User: The target is a BadM/Rrf2 family transcriptional regulator from Sulfurimonas: MPLISTKGSYGLAAICELSKRKENSPMQIKEIALNANVPQNYLEQLLGKLRRAGLVESIRGAKGGYILARPPQDIKILDILMALEDDLKIVDTLVEHPILKLFFEDASESVKSIFNINMMELSAYQNKFLNYNI

The starting binder is an antibody Fv with these heavy-chain and light-chain sequences: VH: QVELVQSGAEVKKPGESLKISCKGSGYSFTYHFIGWVRQAPGKGLEWMGEILALRSIIEYSPSFQGQVTISADKSISTAYLQWSSLKASDTAMYYCARVNNLELSLKYWGQGTLVTVSS VL: DIALTQPASVSGSPGQSITISCTGTSSDVSLFIQLSWYQQHPGKAPKLMIYEVTKRPSGVSNRFSGSKSGNTASLTISGLQAEDEADYYCSSPSLSPMIFVFGGGTKLTVL

Modelled complex:
């Protein structure tokens, strides 16, 4: 069982596409599905959960669609994952061993801290690889 | 070790105010919705509403909108259910429950808070 | 929107199988994607028995199983035991707005 589900990764891809929009202009679900390469049937449920969590908003009408509810610098990867996943557990069973329990709790917090970057930082992530390749 | 611990039973008169609590531990409190469920004596379960403490996002069931206030204090991992003026019909058991965001299920429940409103 | 109807009571003898129904009245297909079942003993908080129609949480006996057909979900308890005597609730969520709708509950009596 991977730590991040298909729904988690698809939700991240959808937010990535919304964060690219000029002036947070609305994006229709068909366009999100196409650009993110995500099945549209998954997106209807995912966008509902993301809206419930205050990460996206829906705009009604012929020129409507979805927008980010917050600026990209105010949306963390962790926010998206926690809205779509349960606890992001790294172990299925916590043993009742005092040292191992503390160790796995510490490790879990370290994993969550890896996801504590915002969508602006994520969009710049490719620069880490481009800067030292040429 | 996810645990929800609720405040103790309350006996009140009509018109009095009341605030009951639900303290969560063993998980990242602010990232999970806490919901409130009412059960009148001898009756079924009723969803009242929920809160995401991280962003203070509150959603009420239509029949409870304007009847109660749901809030949270992130610093002490505690959600609240509050009445400004109790009615005899508010006599019930009140549970808090943590919503699983992936399953949309209620695995973790508080022990319940019995509220009795009588003259 | 969502309304869930359960029988008021069911009964069975130890060792038998019983089934509790939960019938929806609107948006039937979406209603039964994330339907859950809860067991409640007197004076206790509800316990999750089934989620996503058919799935059991860890620690729940495989004597409990869930299924659906059309706009009816079913909880089946095989090998009925005295401790299974409780109230059972089905529940389904909505995402816009987020509400959980509970069925009226079914009292299971073990004779």
């Amino acid at each position: 069982m991977p730590l991040i589900s298909t729904k988690g990764s698809y939700g991240l891809a959808a937010i990535c596409e919304l964060s690219k929009r000029k002036e947070n202009s609305p994006m229709q679900i068909k366009e999100i599905a196409l650009n993110a390469n995500v099945p549209q049937n998954y997106l209807e449920q995912l966008l509902g959960k993301l809206r419930r969590a205050g990460l996206v908003e829906s705009i009604r009408g012929a020129k409507g669609g979805y927008i980010l509810a917050r600026p990209p610098q105010d949306i963390k990867i962790l926010d998206i994952l926690m809205a779509l996943e349960d606890d992001l557990k790294i172990v299925d069973t916590l043993v009742e061993h005092p040292i191992l329990k503390l160790f796995f709790e510490d490790a879990s917090e370290s994993v969550k801290s890896i996801f504590n970057i915002n969508m602006m930082e994520l969009s710049a992530y490719q620069n880490k690889f481009l800067n030292y390749n040429i | 070790q996810v645990e929800l611990v609720q405040s103790g039973a309350e006996v009140k008169k009509p018109g009095e105010s009341l605030k009951i609590s639900c303290k969560g531990s063993g998980y990242s409190f602010t990232y999970h919705f806490i919901g409130w469920v009412r059960q009148a004596p001898g009756k079924g379960l009723e969803w009242m509403g929920e809160i995401l403490a991280l962003r203070s996002i509150i959603e009420y069931s239509p029949s409870f909108q304007g009847q109660v206030t749901i809030s949270a204090d992130k610093s002490i991992s505690t959600a609240y259910l509050q009445w400004s003026s109790l009615k005899a019909s508010d006599t019930a058991m009140y549970y808090c429950a943590r919503v699983n965001n992936l399953e949309l299920s209620l695995k973790y429940w508080g022990q319940g808070t019995l509220v009795t409103v009588s003259s | 929107d969502i309304a869930l109807t359960q029988p008021a009571s069911v009964s069975g003898s130890p060792g038998q199988s019983i089934t509790i129904s939960c019938t929806g009245t609107s948006s039937d297909v979406s209603l039964f994607i994330q339907l859950s079942w809860y067991q409640q003993h007197p004076g206790k908080a509800p316990k999750l028995m089934i989620y996503e129609v058919t799935k059991r949480p860890s620690g729940v006996s495989n004597r409990f199983s869930g299924s659906k057909s059309g706009n009816t979900a079913s909880l089946t308890i095989s090998g009925l035991q005295a401790e299974d005597e409780a109230d059972y609730y089905c529940s389904s969520p909505s995402l816009s707005p987020m509400i959980f709708v509970f069925g009226g509950g079914t009292k299971l009596t073990v004779l």

Where is the binding site?

Reply: It is mostly helical. Target K49, R51, R52 and A53 form a largely basic patch, while L78, D79, M82 and the loop residues D86 and D87 offer nonpolar and acidic surface. Target K7, Q45, R70 and K112 also line the site. Numbering runs sequentially along each chain rather than following an antibody scheme. All structures and effects on binding are computed estimates, untested by experiment.

User: What happens with heavy-chain E to I at position 50, in CDR-H2?

Reply: This change is predicted to be strongly deleterious. Heavy-chain E50 forms a salt bridge with target R52, whereas the isoleucine variant cannot be placed reliably on the target. A branched, nonpolar side chain may suit the arginine's surroundings poorly, though the lost bridge need not be the whole cause. The starting design remains the template, meaning the best design so far, on which each trial builds.

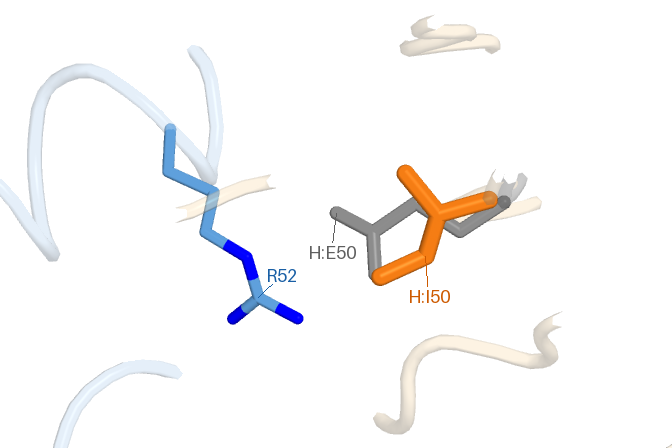
Heavy-chain E to I at position 50 is overlaid on the template's pose near target R52, with the old side chain gray, the new one orange and the target blue. Each close-up shows one of several predicted models, with close polar atoms joined by dashes; the text follows the consensus of the predictions, so the two can differ.

User: And heavy-chain H to W at position 32, in CDR-H1?

Reply: The prediction is strongly deleterious. Heavy-chain H32 hydrogen-bonds to target D87, and with tryptophan no dependable complex emerges. The larger ring plausibly fits badly against the target's acidic loop. The template keeps histidine.

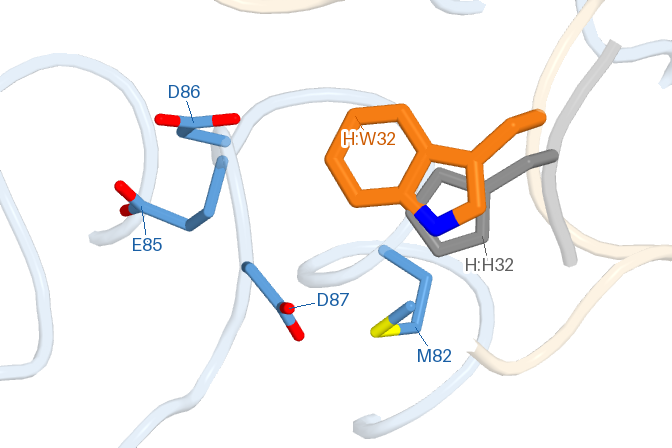
Heavy-chain H to W at position 32 is shown with target M82, E85, D86 and D87.

User: What about heavy-chain L to D at position 102, in CDR-H3?

Reply: It is predicted to be beneficial and enters the template. Leucine rests against target E85, and its backbone hydrogen-bonds to target K49. Aspartate preserves both interactions, lies against target K7 and forms salt bridges with both lysines. Nearby, heavy-chain N101 gains packing and a backbone hydrogen bond with target D86, while heavy-chain R98 loses its bridge to target D87. A small polar residue probably suits this charged patch better than leucine, although the trial does not separate charge from size and polarity.

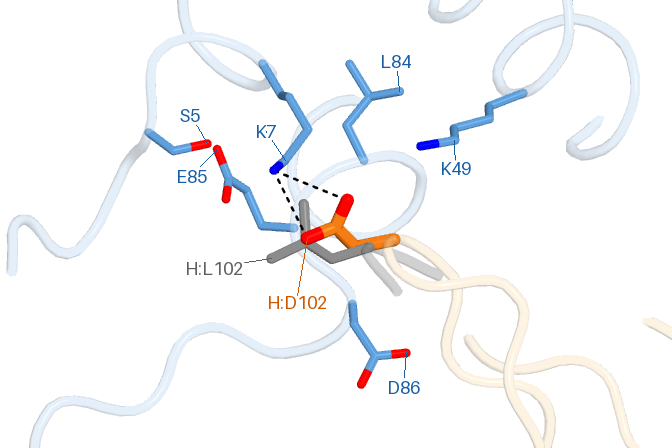
Heavy-chain L to D at position 102 is shown among target residues including K7, K49 and E85.

User: How does heavy-chain L to I at position 54 fare together with light-chain Q to Y at position 34?

Reply: The pair is predicted to be beneficial, and both changes carry forward. In CDR-H2, either residue at heavy-chain position 54 only grazes target D79. In CDR-L1, light-chain Q34 hardly reaches target K49, but tyrosine packs against it. Elsewhere, heavy-chain Q1 meets target L94, and heavy-chain D102 leaves target E85. An aromatic ring against the lysine's hydrocarbon stem is a plausible source of the gain, but neither change is tested alone here.

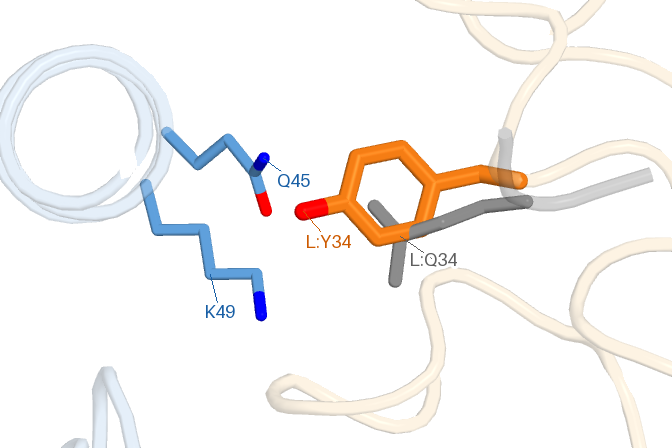
Light-chain Q to Y at position 34 is shown with target Q45 and K49.

User: What does heavy-chain R to I at position 55, in CDR-H2, do?

Reply: A strongly deleterious effect is predicted, so arginine stays. Heavy-chain R55 forms a salt bridge with target D79, hydrogen-bonds to the backbone of target A53, and leans on target L55 and R70. Isoleucine would remove the like-charge pairing with R70, but the variant has no trustworthy placement. The arginine's reach and polar interactions seem to outweigh any repulsion.

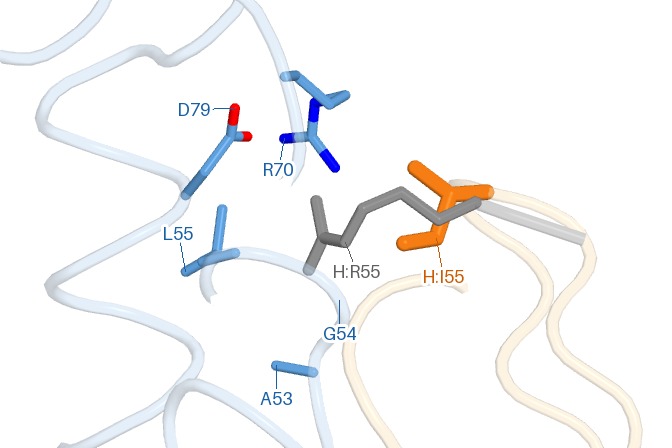
Heavy-chain R to I at position 55 is shown with target A53, G54, L55, R70 and D79.

User: And heavy-chain F to D at position 33, in CDR-H1?

Reply: This is predicted to be strongly deleterious. Heavy-chain F33 packs against target R52, and the aspartate variant yields no reliable arrangement. An acid might look like a natural partner for arginine, but arginine also favors the face of an aromatic ring, and that broad surface may matter more here. The template is unchanged.

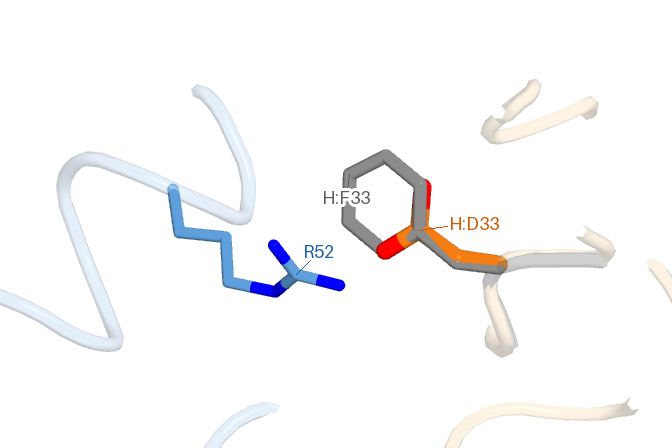
Heavy-chain F to D at position 33 is overlaid on the template's pose beside target R52.

User: What follows from heavy-chain V to Y at position 99 plus heavy-chain N to K at position 101?

Reply: Together these CDR-H3 changes are predicted to be strongly deleterious, and neither is kept. Heavy-chain V99 only brushes target R52 and D86. Heavy-chain N101 hydrogen-bonds to the backbone of target M82, sits against target A83 and D86, and bonds to D86 through its own backbone. The variant's structure is too uncertain to read. Crowding by tyrosine, loss of the asparagine's close fit, or both could be responsible.

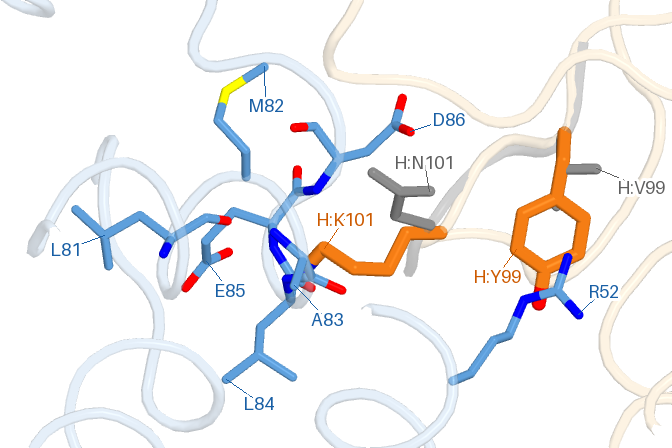
Heavy-chain V to Y at position 99 and N to K at position 101 are overlaid on the template's pose near target R52, M82, A83 and D86.

User: How about light-chain P to Y at position 93, in CDR-L3?

Reply: The change is predicted to be beneficial and joins the template. Proline makes no consistent contact with the target, whereas tyrosine both packs against target R52 and hydrogen-bonds to it. Heavy-chain L104 also settles against R52, and light-chain L95 gains contact with target G48 and a backbone hydrogen bond to target R51. In exchange, heavy-chain H32 stops packing against target D87, and heavy-chain E50 loses its bridge to R52. Enclosing that arginine appears to be worth more than the bridge, which suggests that E50 matters for additional reasons.

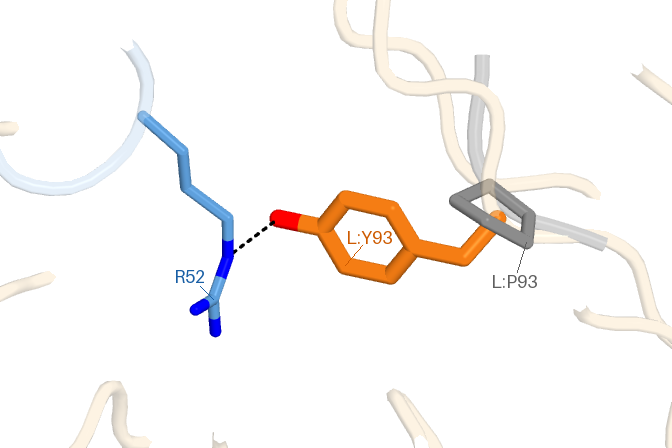
Light-chain P to Y at position 93 is shown with target R52.

User: What of heavy-chain F to I at position 33 with light-chain L to F at position 95?

Reply: This combination is predicted to be deleterious and is set aside. Isoleucine still contacts target R52. In CDR-L3, phenylalanine retains the leucine's interactions with target G48, R51 and R52 and extends to K49. Heavy-chain H32 and light-chain M98 gain packing with target D87 and R51, respectively, while heavy-chain R55 parts from target L55. These contacts do not readily explain the decline. Losing the ring at heavy-chain position 33 may contribute, but the trial cannot assign blame.

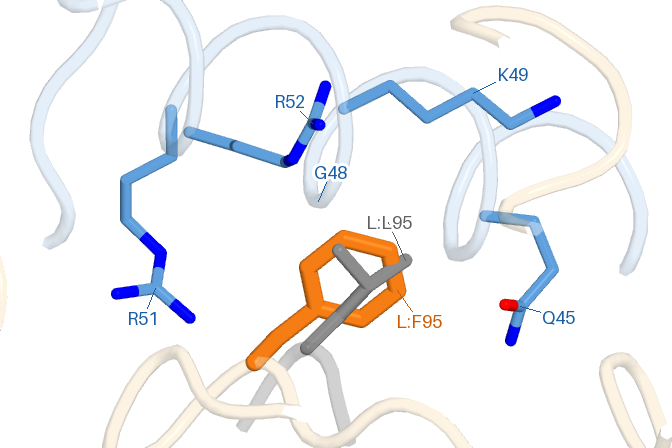
Light-chain L to F at position 95 is shown with target Q45, G48, K49, R51 and R52.

User: And light-chain S to E at position 96, in CDR-L3?

Reply: It is predicted to be neutral, so the template retains serine. Serine scarcely meets target R51, while glutamate lies against it and forms a salt bridge. The new attraction may be offset by the cost of drawing charged groups away from water.

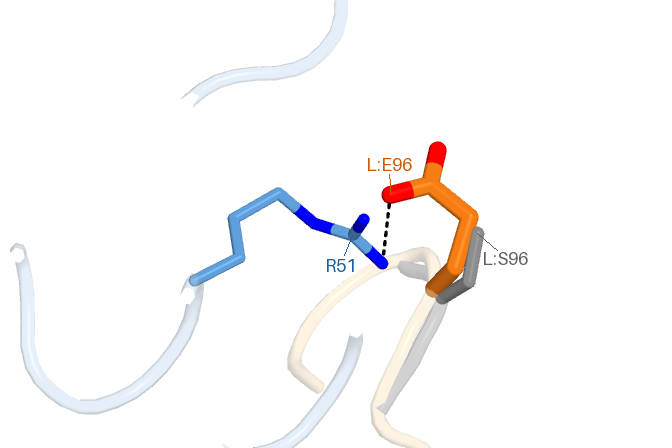
Light-chain S to E at position 96 is shown with target R51.

User: What happens with heavy-chain I to V at position 54 and heavy-chain L to T at position 104?

Reply: The predicted effect is deleterious, and the template stands. Valine gives up the isoleucine's faint contact with target D79. In CDR-H3, leucine packs against target R52, but threonine merely skims target K49. Heavy-chain N100 also disengages from target D86, and heavy-chain D102 stops packing against target K7. New hydrogen bonds from heavy-chain S28 to target D87 and a restored bridge from heavy-chain E50 to R52 do not compensate. Reduced nonpolar cover around R52 is a possible cause, though the changes are not separated.

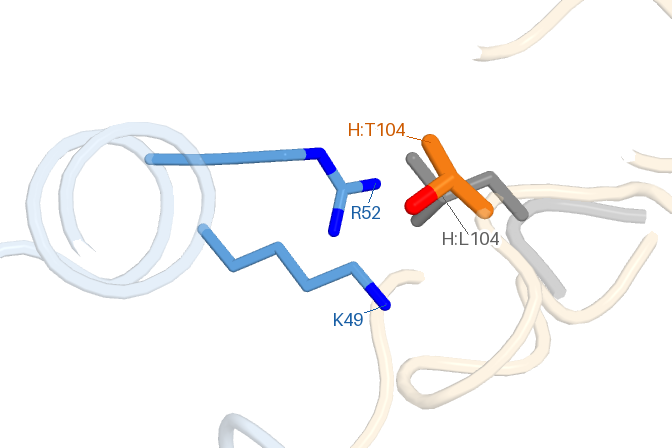
Heavy-chain L to T at position 104 is shown with target K49 and R52.

User: How does light-chain Y to L at position 34 compare?

Reply: Leucine is predicted to be deleterious, so tyrosine stays. In the current template, light-chain Y34 hydrogen-bonds to target Q45 and lies along target K49. Leucine manages only a glancing contact with Q45, and light-chain L95 loses its packing against target R52. Heavy-chain E50, D102 and L104 gain contacts with target R52, E85 and K49, respectively, without making up the difference. Tyrosine's combination of ring and hydroxyl seems to suit this spot.

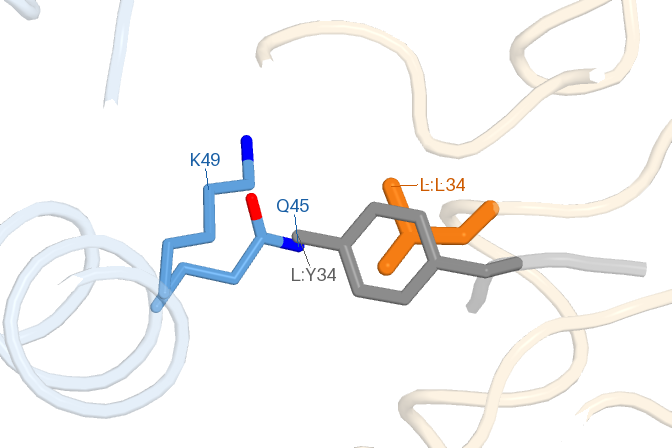
Light-chain Y to L at position 34 is shown with target Q45 and K49.

User: What about heavy-chain R to D at position 98, in CDR-H3?

Reply: The charge reversal is predicted to be neutral. Arginine forms a salt bridge with target D86, while aspartate has no persistent target contact. That bridge therefore looks dispensable, although the template keeps arginine.

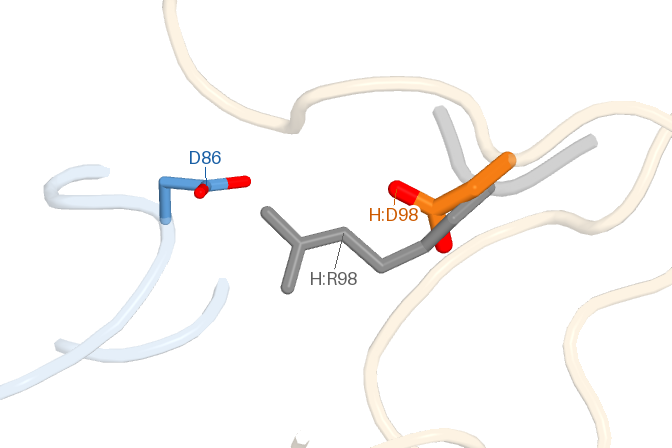
Heavy-chain R to D at position 98 is shown with target D86.

User: And heavy-chain D to S at position 102?

Reply: The prediction is neutral, and aspartate remains. Serine loses the salt bridges to target K7 and K49, yet still packs against K7 and makes backbone hydrogen bonds to target K49 and D86. Meanwhile, heavy-chain E50 regains its bridge to target R52, heavy-chain R98 switches from target D86 to D87, and heavy-chain E103 approaches the like-charged D86. The earlier gain over leucine may thus reflect small size and polarity more than negative charge.

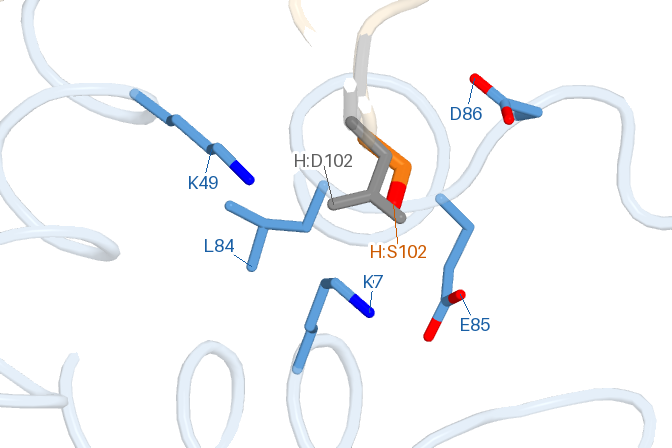
Heavy-chain D to S at position 102 is shown with target K7, K49, L84, E85 and D86.

User: What comes of heavy-chain F to V at position 33 with heavy-chain V to A at position 99?

Reply: The two together are predicted to be deleterious, and neither enters the template. Valine at position 33 rests against target R52 as phenylalanine does, and either residue at position 99 only grazes that arginine, so the contacts do not explain the decline. Every variant lacking heavy-chain F33 fares worse, which suggests that its ring matters, but the change at position 99 could also contribute.

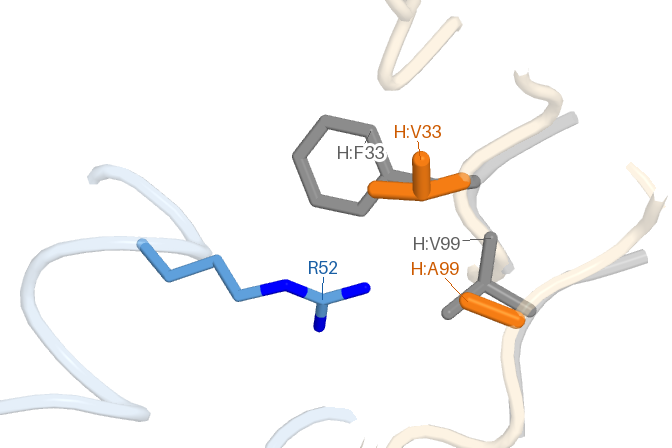
Heavy-chain F to V at position 33 and V to A at position 99 are shown with target R52.

User: What does heavy-chain S to A at position 28, in CDR-H1, do?

Reply: This change is predicted to be neutral and is not adopted. Serine hydrogen-bonds to target K112, whereas alanine just brushes target M82, and heavy-chain R98 picks up a bridge to target D87. The serine's bond appears to be either minor or easily compensated.

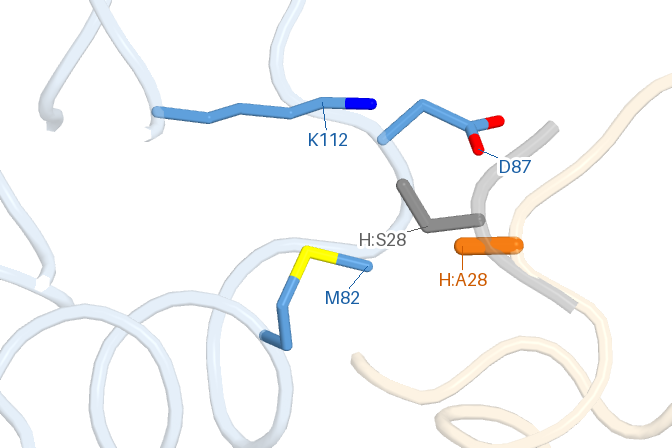
Heavy-chain S to A at position 28 is shown with target M82, D87 and K112.

User: Which design ranks best overall?

Reply: The current template does. It carries heavy-chain L to I at position 54 and L to D at position 102, plus light-chain Q to Y at position 34 and P to Y at position 93. Together these changes are predicted to be strongly beneficial relative to the start, and the interface is modeled with confidence.

Its sequences are: VH: QVELVQSGAEVKKPGESLKISCKGSGYSFTYHFIGWVRQAPGKGLEWMGEILAIRSIIEYSPSFQGQVTISADKSISTAYLQWSSLKASDTAMYYCARVNNDELSLKYWGQGTLVTVSS VL: DIALTQPASVSGSPGQSITISCTGTSSDVSLFIYLSWYQQHPGKAPKLMIYEVTKRPSGVSNRFSGSKSGNTASLTISGLQAEDEADYYCSSYSLSPMIFVFGGGTKLTVL

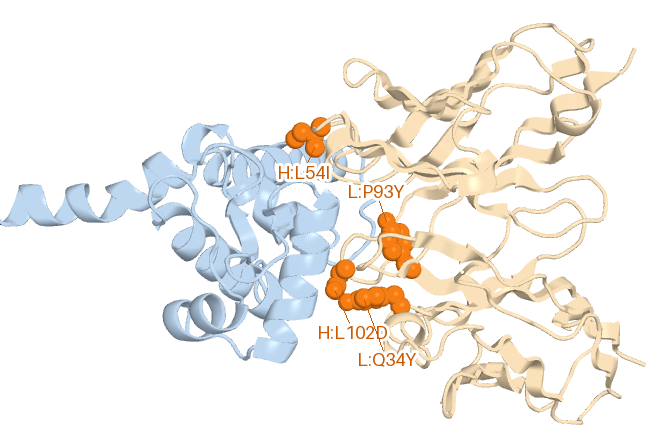
The whole final complex is shown with the target pale blue, the binder pale orange and the side chains that differ from the start as orange spheres.

User: What does this target want from a binder?

Reply: The predictions favor aromatic and nonpolar cover around target R52, supplied by heavy-chain F33 and L104 and light-chain Y93, L95 and M98. They also favor tyrosine at light-chain position 34 against target Q45 and K49, a small polar residue at heavy-chain position 102 beside target K7 and K49, and arginine at heavy-chain position 55 reaching target D79 and the backbone of A53. Compact hydrogen-bonding residues, heavy-chain H32, N100 and N101, engage the target around M82 and D86.

In the heavy chain, the predictions disfavor isoleucine at position 50 or 55, tryptophan at 32, aspartate at 33, and tyrosine at 99 combined with lysine at 101. Variants with smaller side chains around target R52 also fare worse, as does leucine at light-chain position 34. Salt bridges alone are a poor guide, since adding one at light-chain position 96 or removing those at heavy-chain position 98 or 102 is predicted to be neutral.